Client: The target is a VapC family toxin from a type II toxin-antitoxin system of Micrococcales.

Target sequence: MNLLLDTHVLIWVRAGDPRLPDHFRTAIAEPTNKKFISAITAAEIAVKTTVGKLQAPAEITRSLEHLGFDELPFTHQHAQVLASLPLLHRDPFDRMLIAQALADDLTFLSVDSAVHQYKVKLLHP

Starting nanobody, numbered sequentially: QVQLQESGGGLVQAGGSLRLSCAASGSISDFKVVGWYRQAPGKQREFVAISFRTGSNYAGSVKGRFTISRDNAKNTVYLQMNSLEPEDTAVYYCNVYLERRSYWGQGTQVTVSA

Predicted complex (target, then binder):
Amino acid sequence: MNLLLDTHVLIWVRAGDPRLPDHFRTAIAEPTNKKFISAITAAEIAVKTTVGKLQAPAEITRSLEHLGFDELPFTHQHAQVLASLPLLHRDPFDRMLIAQALADDLTFLSVDSAVHQYKVKLLHP
Amino acid sequence: QVQLQESGGGLVQAGGSLRLSCAASGSISDFKVVGWYRQAPGKQREFVAISFRTGSNYAGSVKGRFTISRDNAKNTVYLQMNSLEPEDTAVYYCNVYLERRSYWGQGTQVTVSA
């Protein structure tokens, strides 16, 4: 599988947080799965920590390759897909991640129930 | 790399139907995203319909009236347009996304008379 982690899933992975679902932990640990972290996740963390809406180390996206994660850039083609999405989720960062997952046919790791409305591939128990 | 050709446009009375076709060079089974956009005179190009591998989305103004589909055997993307209204008058463009690149067709004119 080709996985895209949402921002909270990355935070939980880096913190060893028990809120990370077991089936997500298993999929992330599977050596044959490719695991992506979006540049949009890095931007979301930077913006939200600056305004006090998120608590995360600024370095949370650094050294990801040592943990087996690949960076996923946000492209003009991802923005074109984003423009086609309905405003069912108010957070633009989540919509940008969903657009990347749809455009690149990735499995999106998120616990947010609102994501189900976008018909993106999700990981189910 | 990918060449696209739209067809099926024309003049139709309000309440009528048209089916637009988009023929592609290469195999459409490789396209992760296919879409239809339109541009009326003096307006910006706007989203109409988009198809992912997992489903489809539509602009609010066409939802329930238009259907995007793919036919891999004919290597063609379709837009079925029902219950056409004068405000649907535009040049319609097909668009595909492959290997992180977008490709556009030349467009086909749809004119809906009252």

Consultant: Every structure and outcome here is a computed prediction, not a measurement.

Client: What happens to binding if the binder takes the swap T54N?

Consultant: Predicted binding decreases. Thr54, in CDR2, hydrogen-bonds to the backbone of target Lys119 and rests against Lys121. Asparagine may fit there less neatly, but the variant has no reliable pose. The starting design stays the template, our best so far.

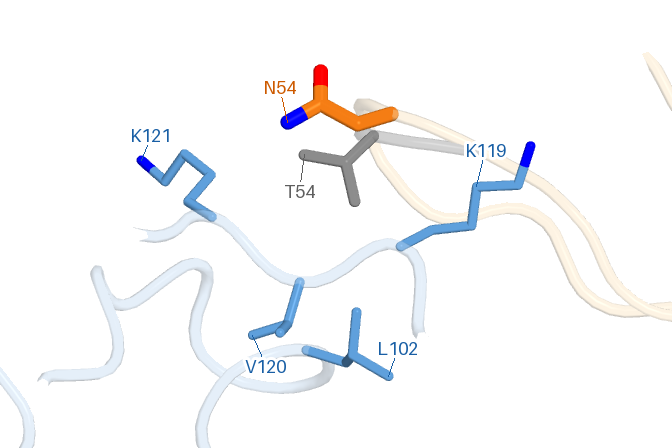
T54N beside target Lys119 and Lys121, with the old side chain gray, the new one orange and target residues blue. Dashes in these pictures mark polar contacts in a single prediction; the text counts only contacts that most of the models share.

Client: Could Y97I, in CDR3, strengthen binding?

Consultant: Yes, a large gain is predicted, and Y97I enters the template. Tyr97 touches target Gln77 and Ala103 and hydrogen-bonds to Asp104, whereas isoleucine lies against Gln77 and Gln80. Compact nonpolar packing apparently outweighs the lost bond.

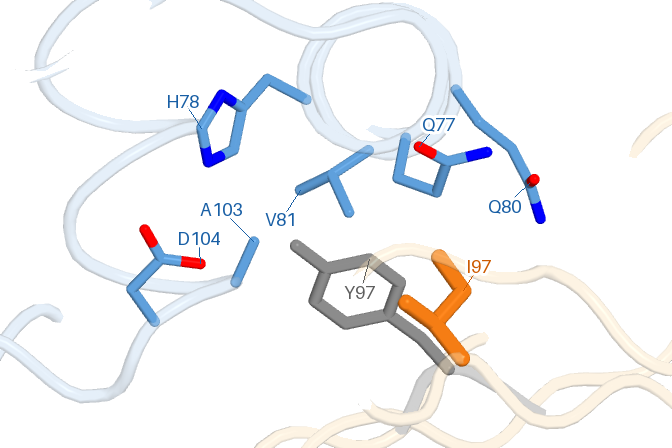
Y97I with target Gln77, Gln80, Ala103 and Asp104.

Client: Is F52I an improvement or a regression?

Consultant: A large predicted regression. Phe52, in CDR2, covers target Val81 and Leu102. The variant cannot be placed reliably, but that hydrophobic patch may need the ring's breadth.

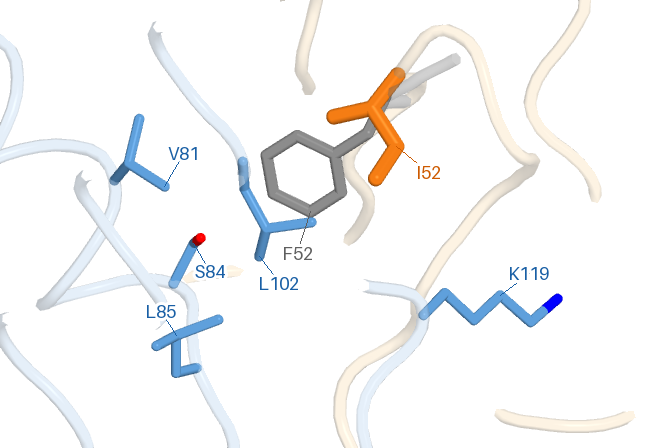
F52I with target Val81 and Leu102.

Client: Is I50H predicted to improve on the template?

Consultant: Yes, and it is carried forward. In CDR2, Ile50 only touches target Ser84, while histidine hydrogen-bonds to it and reaches Val81, so a polar ring seems to suit this mixed surface. Elsewhere, binder Arg100 gains contact with target Thr75, and binder Arg53 loses its salt bridge to target Asp105.

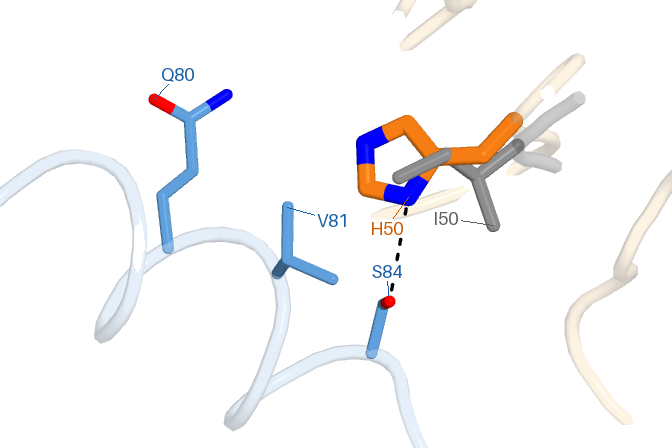
I50H with target Val81 and Ser84.

Client: Following S102L, how does the binder compare with the template?

Consultant: It is predicted to bind far worse. Ser102, in CDR3, hydrogen-bonds to target Gln80. Leucine may be too bulky here, though there is no trustworthy pose to show it.

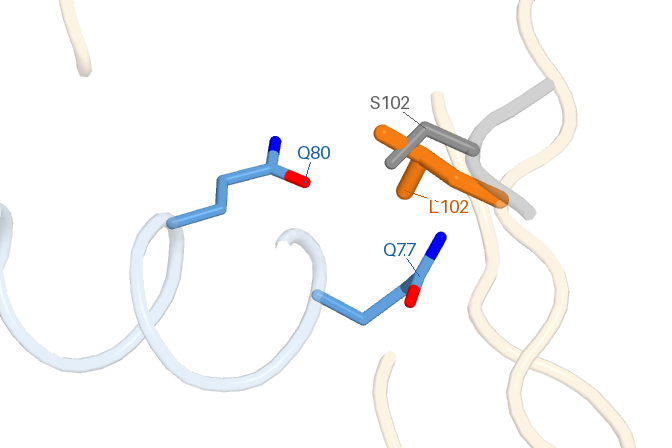
S102L with target Gln77 and Gln80.

Client: What does K32Y, in CDR1, do to binding?

Consultant: Predicted binding falls sharply. Lys32 touches target Asp104 and Asp105 and hydrogen-bonds to the Asp104 backbone. Tyrosine touches both, plus Ala103, but lacks that bond and the positive charge. Those losses probably dominate, even though binder Arg53 regains its salt bridge.

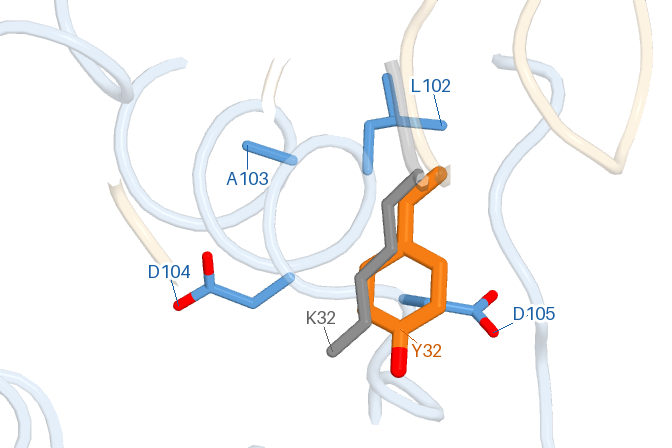
K32Y with target Ala103, Asp104 and Asp105.

Client: Could N57Y, in CDR2, boost binding?

Consultant: Yes, a gain is predicted, and N57Y joins the template. Asn57 hydrogen-bonds to the backbone of target Ser84. Tyrosine bonds to the Lys119 backbone instead and lies against Leu85, Pro86 and Lys119, plausibly burying more surface while keeping a polar anchor.

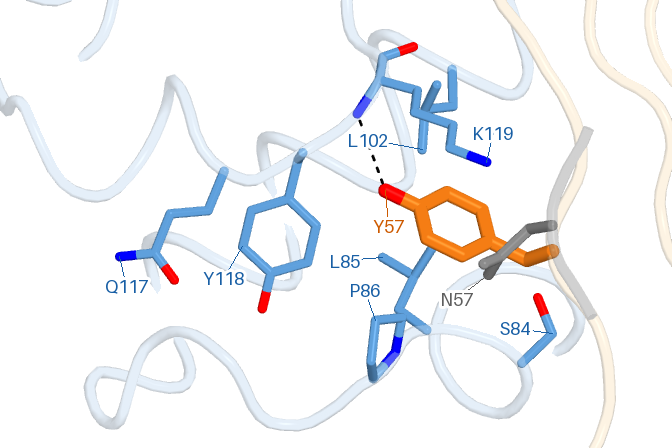
N57Y with target Ser84, Leu85, Pro86 and Lys119.

Client: Is R100V a step forward or back?

Consultant: A long step back, as modelled. Arg100, in CDR3, leans on target Pro73 and Thr75. Valine may be too short to reach them, although the variant's pose is uncertain.

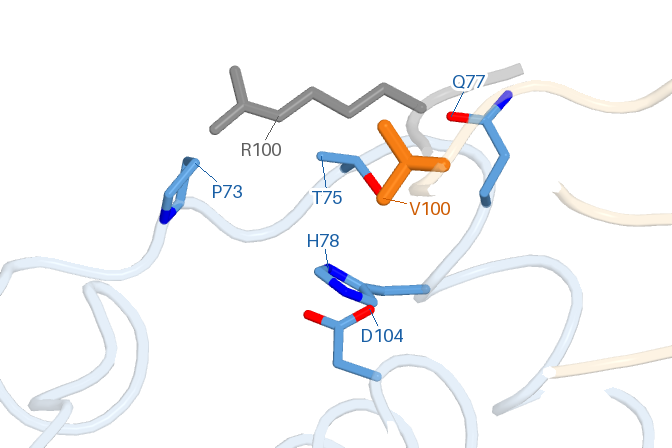
R100V, laid onto the earlier design's pose, with target Pro73 and Thr75.

Client: Is R101I expected to beat the template?

Consultant: No, they are roughly equal, so the template stands. Arginine and isoleucine both only graze target Gln77, suggesting little is at stake at this CDR3 position.

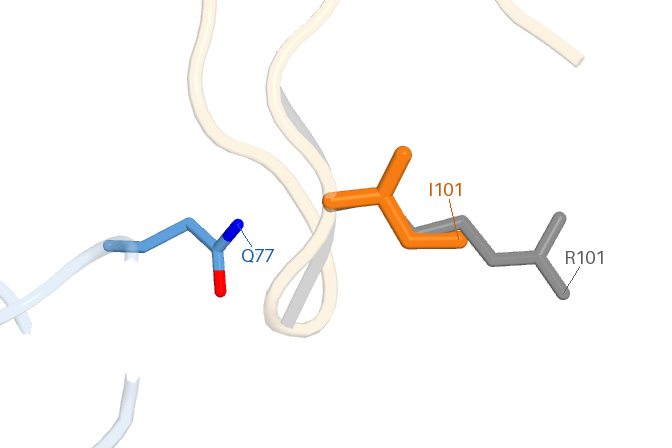
R101I with target Gln77.

Client: How does the binder compare after R53S?

Consultant: It is predicted to bind comparably, and Arg53 stays. In the current template, this CDR2 arginine again forms a salt bridge with target Asp105. Serine hydrogen-bonds to the same aspartate, which may compensate.

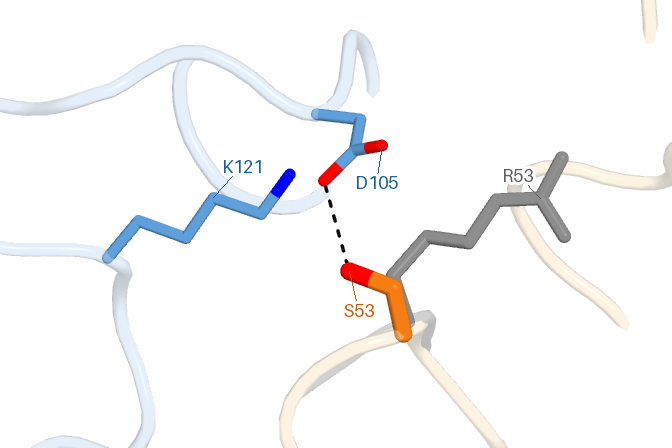
R53S with target Asp105 and Lys121.

Client: What happens with S102G?

Consultant: Predicted binding stays put, as does the template. Glycine gives up the hydrogen bond to target Gln80 and just brushes Gln77, while binder Ile97 also loses touch with Gln80. The serine's bond therefore looks dispensable, which points to bulk as leucine's problem.

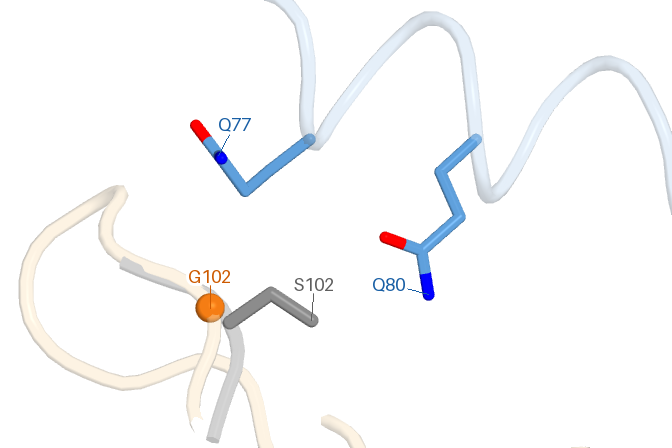
S102G with target Gln77 and Gln80.

Client: Could I97Q tighten binding?

Consultant: No, it is expected to weaken it. Ile97 sits against target Gln77 and Gln80. Glutamine still touches Gln77 and hydrogen-bonds to its backbone and to Gln80, but those bonds may not repay the cost of stripping water from an amide.

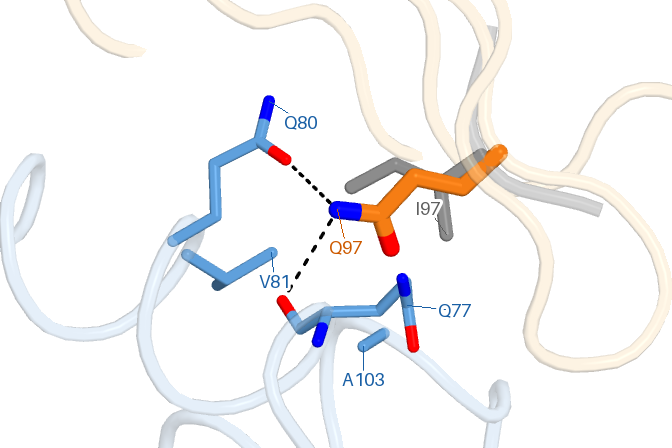
I97Q with target Gln77 and Gln80.

Client: Is R101M an improvement or a regression?

Consultant: Neither; it is predicted to be on par and is not kept. Methionine, like arginine, hardly meets target Gln77.

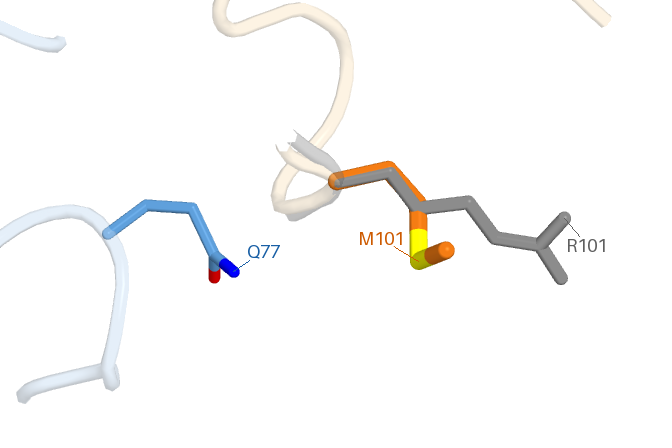
R101M with target Gln77.

Client: Is R101Q predicted to do better than the template?

Consultant: No, about the same, so Arg101 remains. Contact with target Gln77 stays marginal, and charge and polarity seem to matter little here.

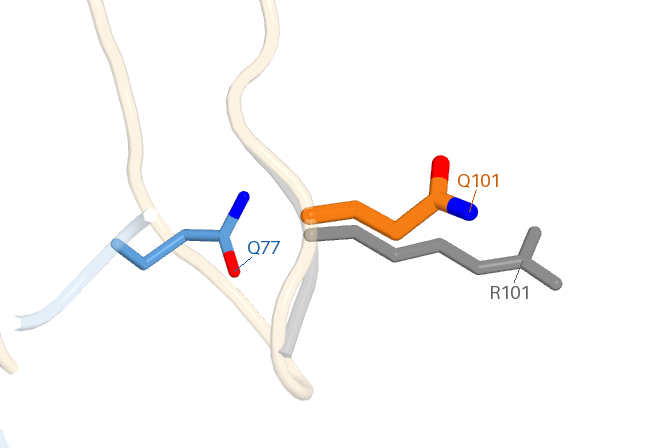
R101Q with target Gln77.

Client: Following N95R, in CDR3, how does the binder fare?

Consultant: Its modelled binding is far worse. Arginine hydrogen-bonds to target Gln80 as Asn95 does, but binder Tyr37 and Ser102 lose their bonds to that glutamine, and binder Ile97 loses its contact with it. The longer side chain probably disrupts the whole cluster.

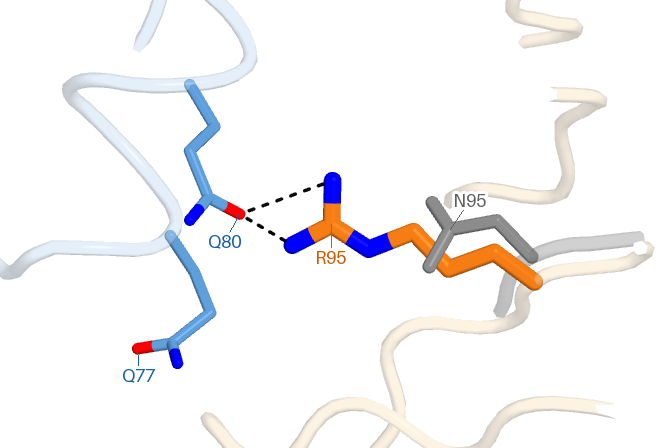
N95R with target Gln77 and Gln80.

Client: What does Y57R do to binding?

Consultant: Predicted binding drops steeply. Of the tyrosine's contacts with target Leu85, Pro86 and Lys119, arginine keeps only Pro86, and binder Ser56 loses its backbone hydrogen bond to target Lys119. The ring may help seat this stretch of CDR2.

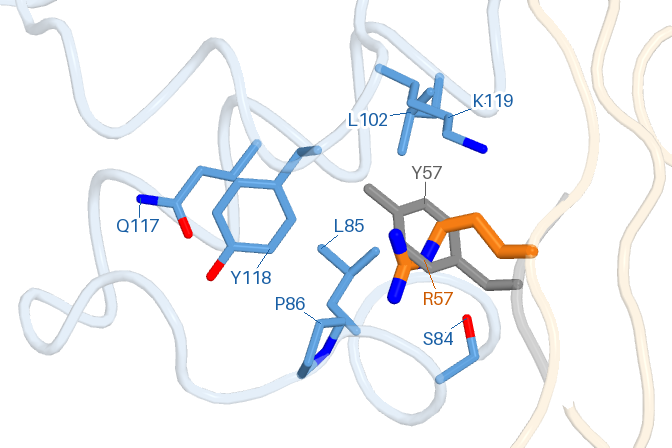
Y57R with target Leu85, Pro86 and Lys119.

Client: Could R53Y increase binding?

Consultant: No, a large loss is predicted. The salt bridge to target Asp105 goes, and tyrosine instead meets target Val13, Leu67 and Phe69, hydrogen-bonding to the Leu67 backbone. Binder Lys32 also loses its bond to target Asp104. Such different partners suggest that the binder has shifted, perhaps because the ring fits poorly beside the aspartates.

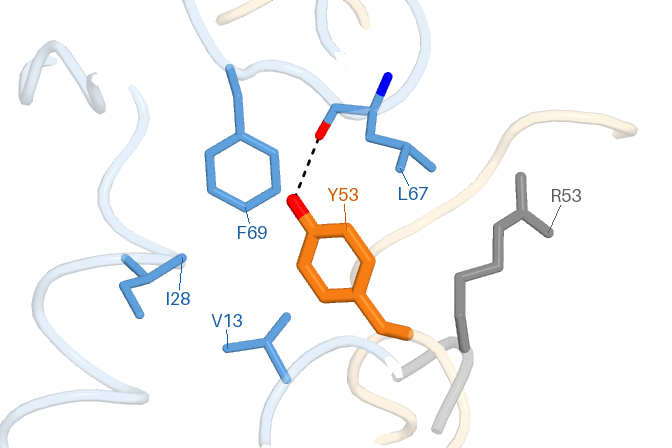
R53Y, with the old binder laid onto the new pose, near target Val13, Leu67 and Phe69.

Client: Is Y57L a gain or a loss against the template?

Consultant: A large predicted loss. Leucine touches target Ser84, Leu85 and Pro86 but lacks the tyrosine's packing and hydrogen bond at Lys119, and binder His50 loses its bond to target Ser84. Hydrophobic contact alone seems insufficient here.

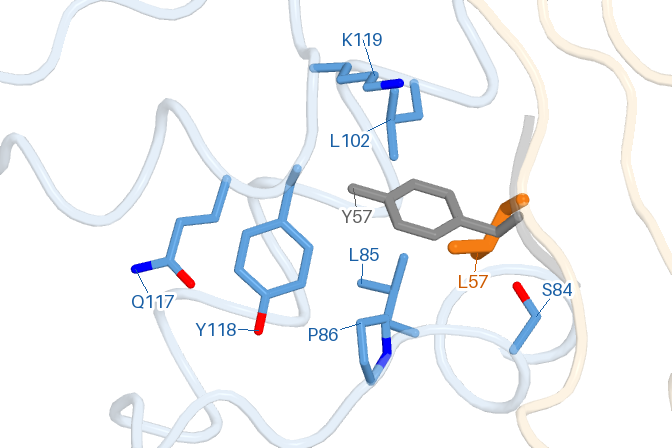
Y57L with target Ser84, Leu85, Pro86 and Lys119.

Client: Which design is best overall?

Consultant: The one carrying Y97I, I50H and N57Y. It is predicted to bind far better than the start, with a confidently modelled interface.

Final sequence: QVQLQESGGGLVQAGGSLRLSCAASGSISDFKVVGWYRQAPGKQREFVAHSFRTGSYYAGSVKGRFTISRDNAKNTVYLQMNSLEPEDTAVYYCNVILERRSYWGQGTQVTVSA

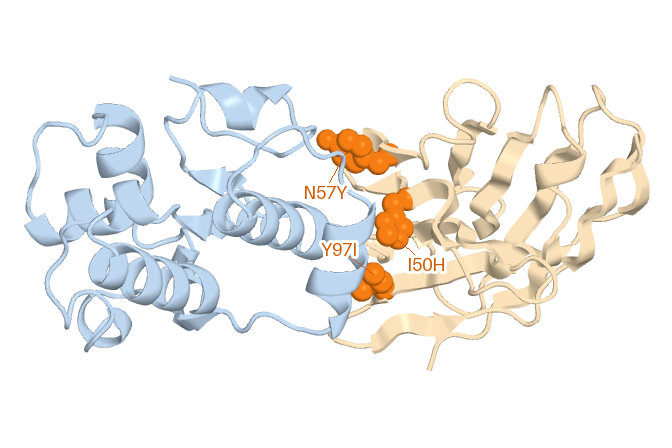
The final complex, with the target pale blue, the binder pale orange and the side chains that differ from the start as orange spheres.

Client: What does this target want from a binder?

Consultant: The predictions favor rings in the binder's CDR2: histidine at 50 to bond with target Ser84, phenylalanine at 52 over target Val81 and Leu102, and tyrosine at 57 spanning target Leu85, Pro86 and Lys119. Binder Thr54 and Ser56 add hydrogen bonds to that lysine.

Around target Gln80, they favor nonpolar isoleucine at binder position 97, asparagine at 95 and a small residue at 102, alongside framework Tyr37. Target Asp104 and Asp105 are best met by lysine at binder position 32 and arginine or serine at 53. Binder Arg100 supplies the reach to target Pro73 and Thr75, while position 101 tolerates every swap tried.

In the binder, the predictions argue against extra bulk at 95 or 102, tyrosine at 32 or 53, asparagine at 54, glutamine at 97, valine at 100, and giving up the rings at 52 or 57.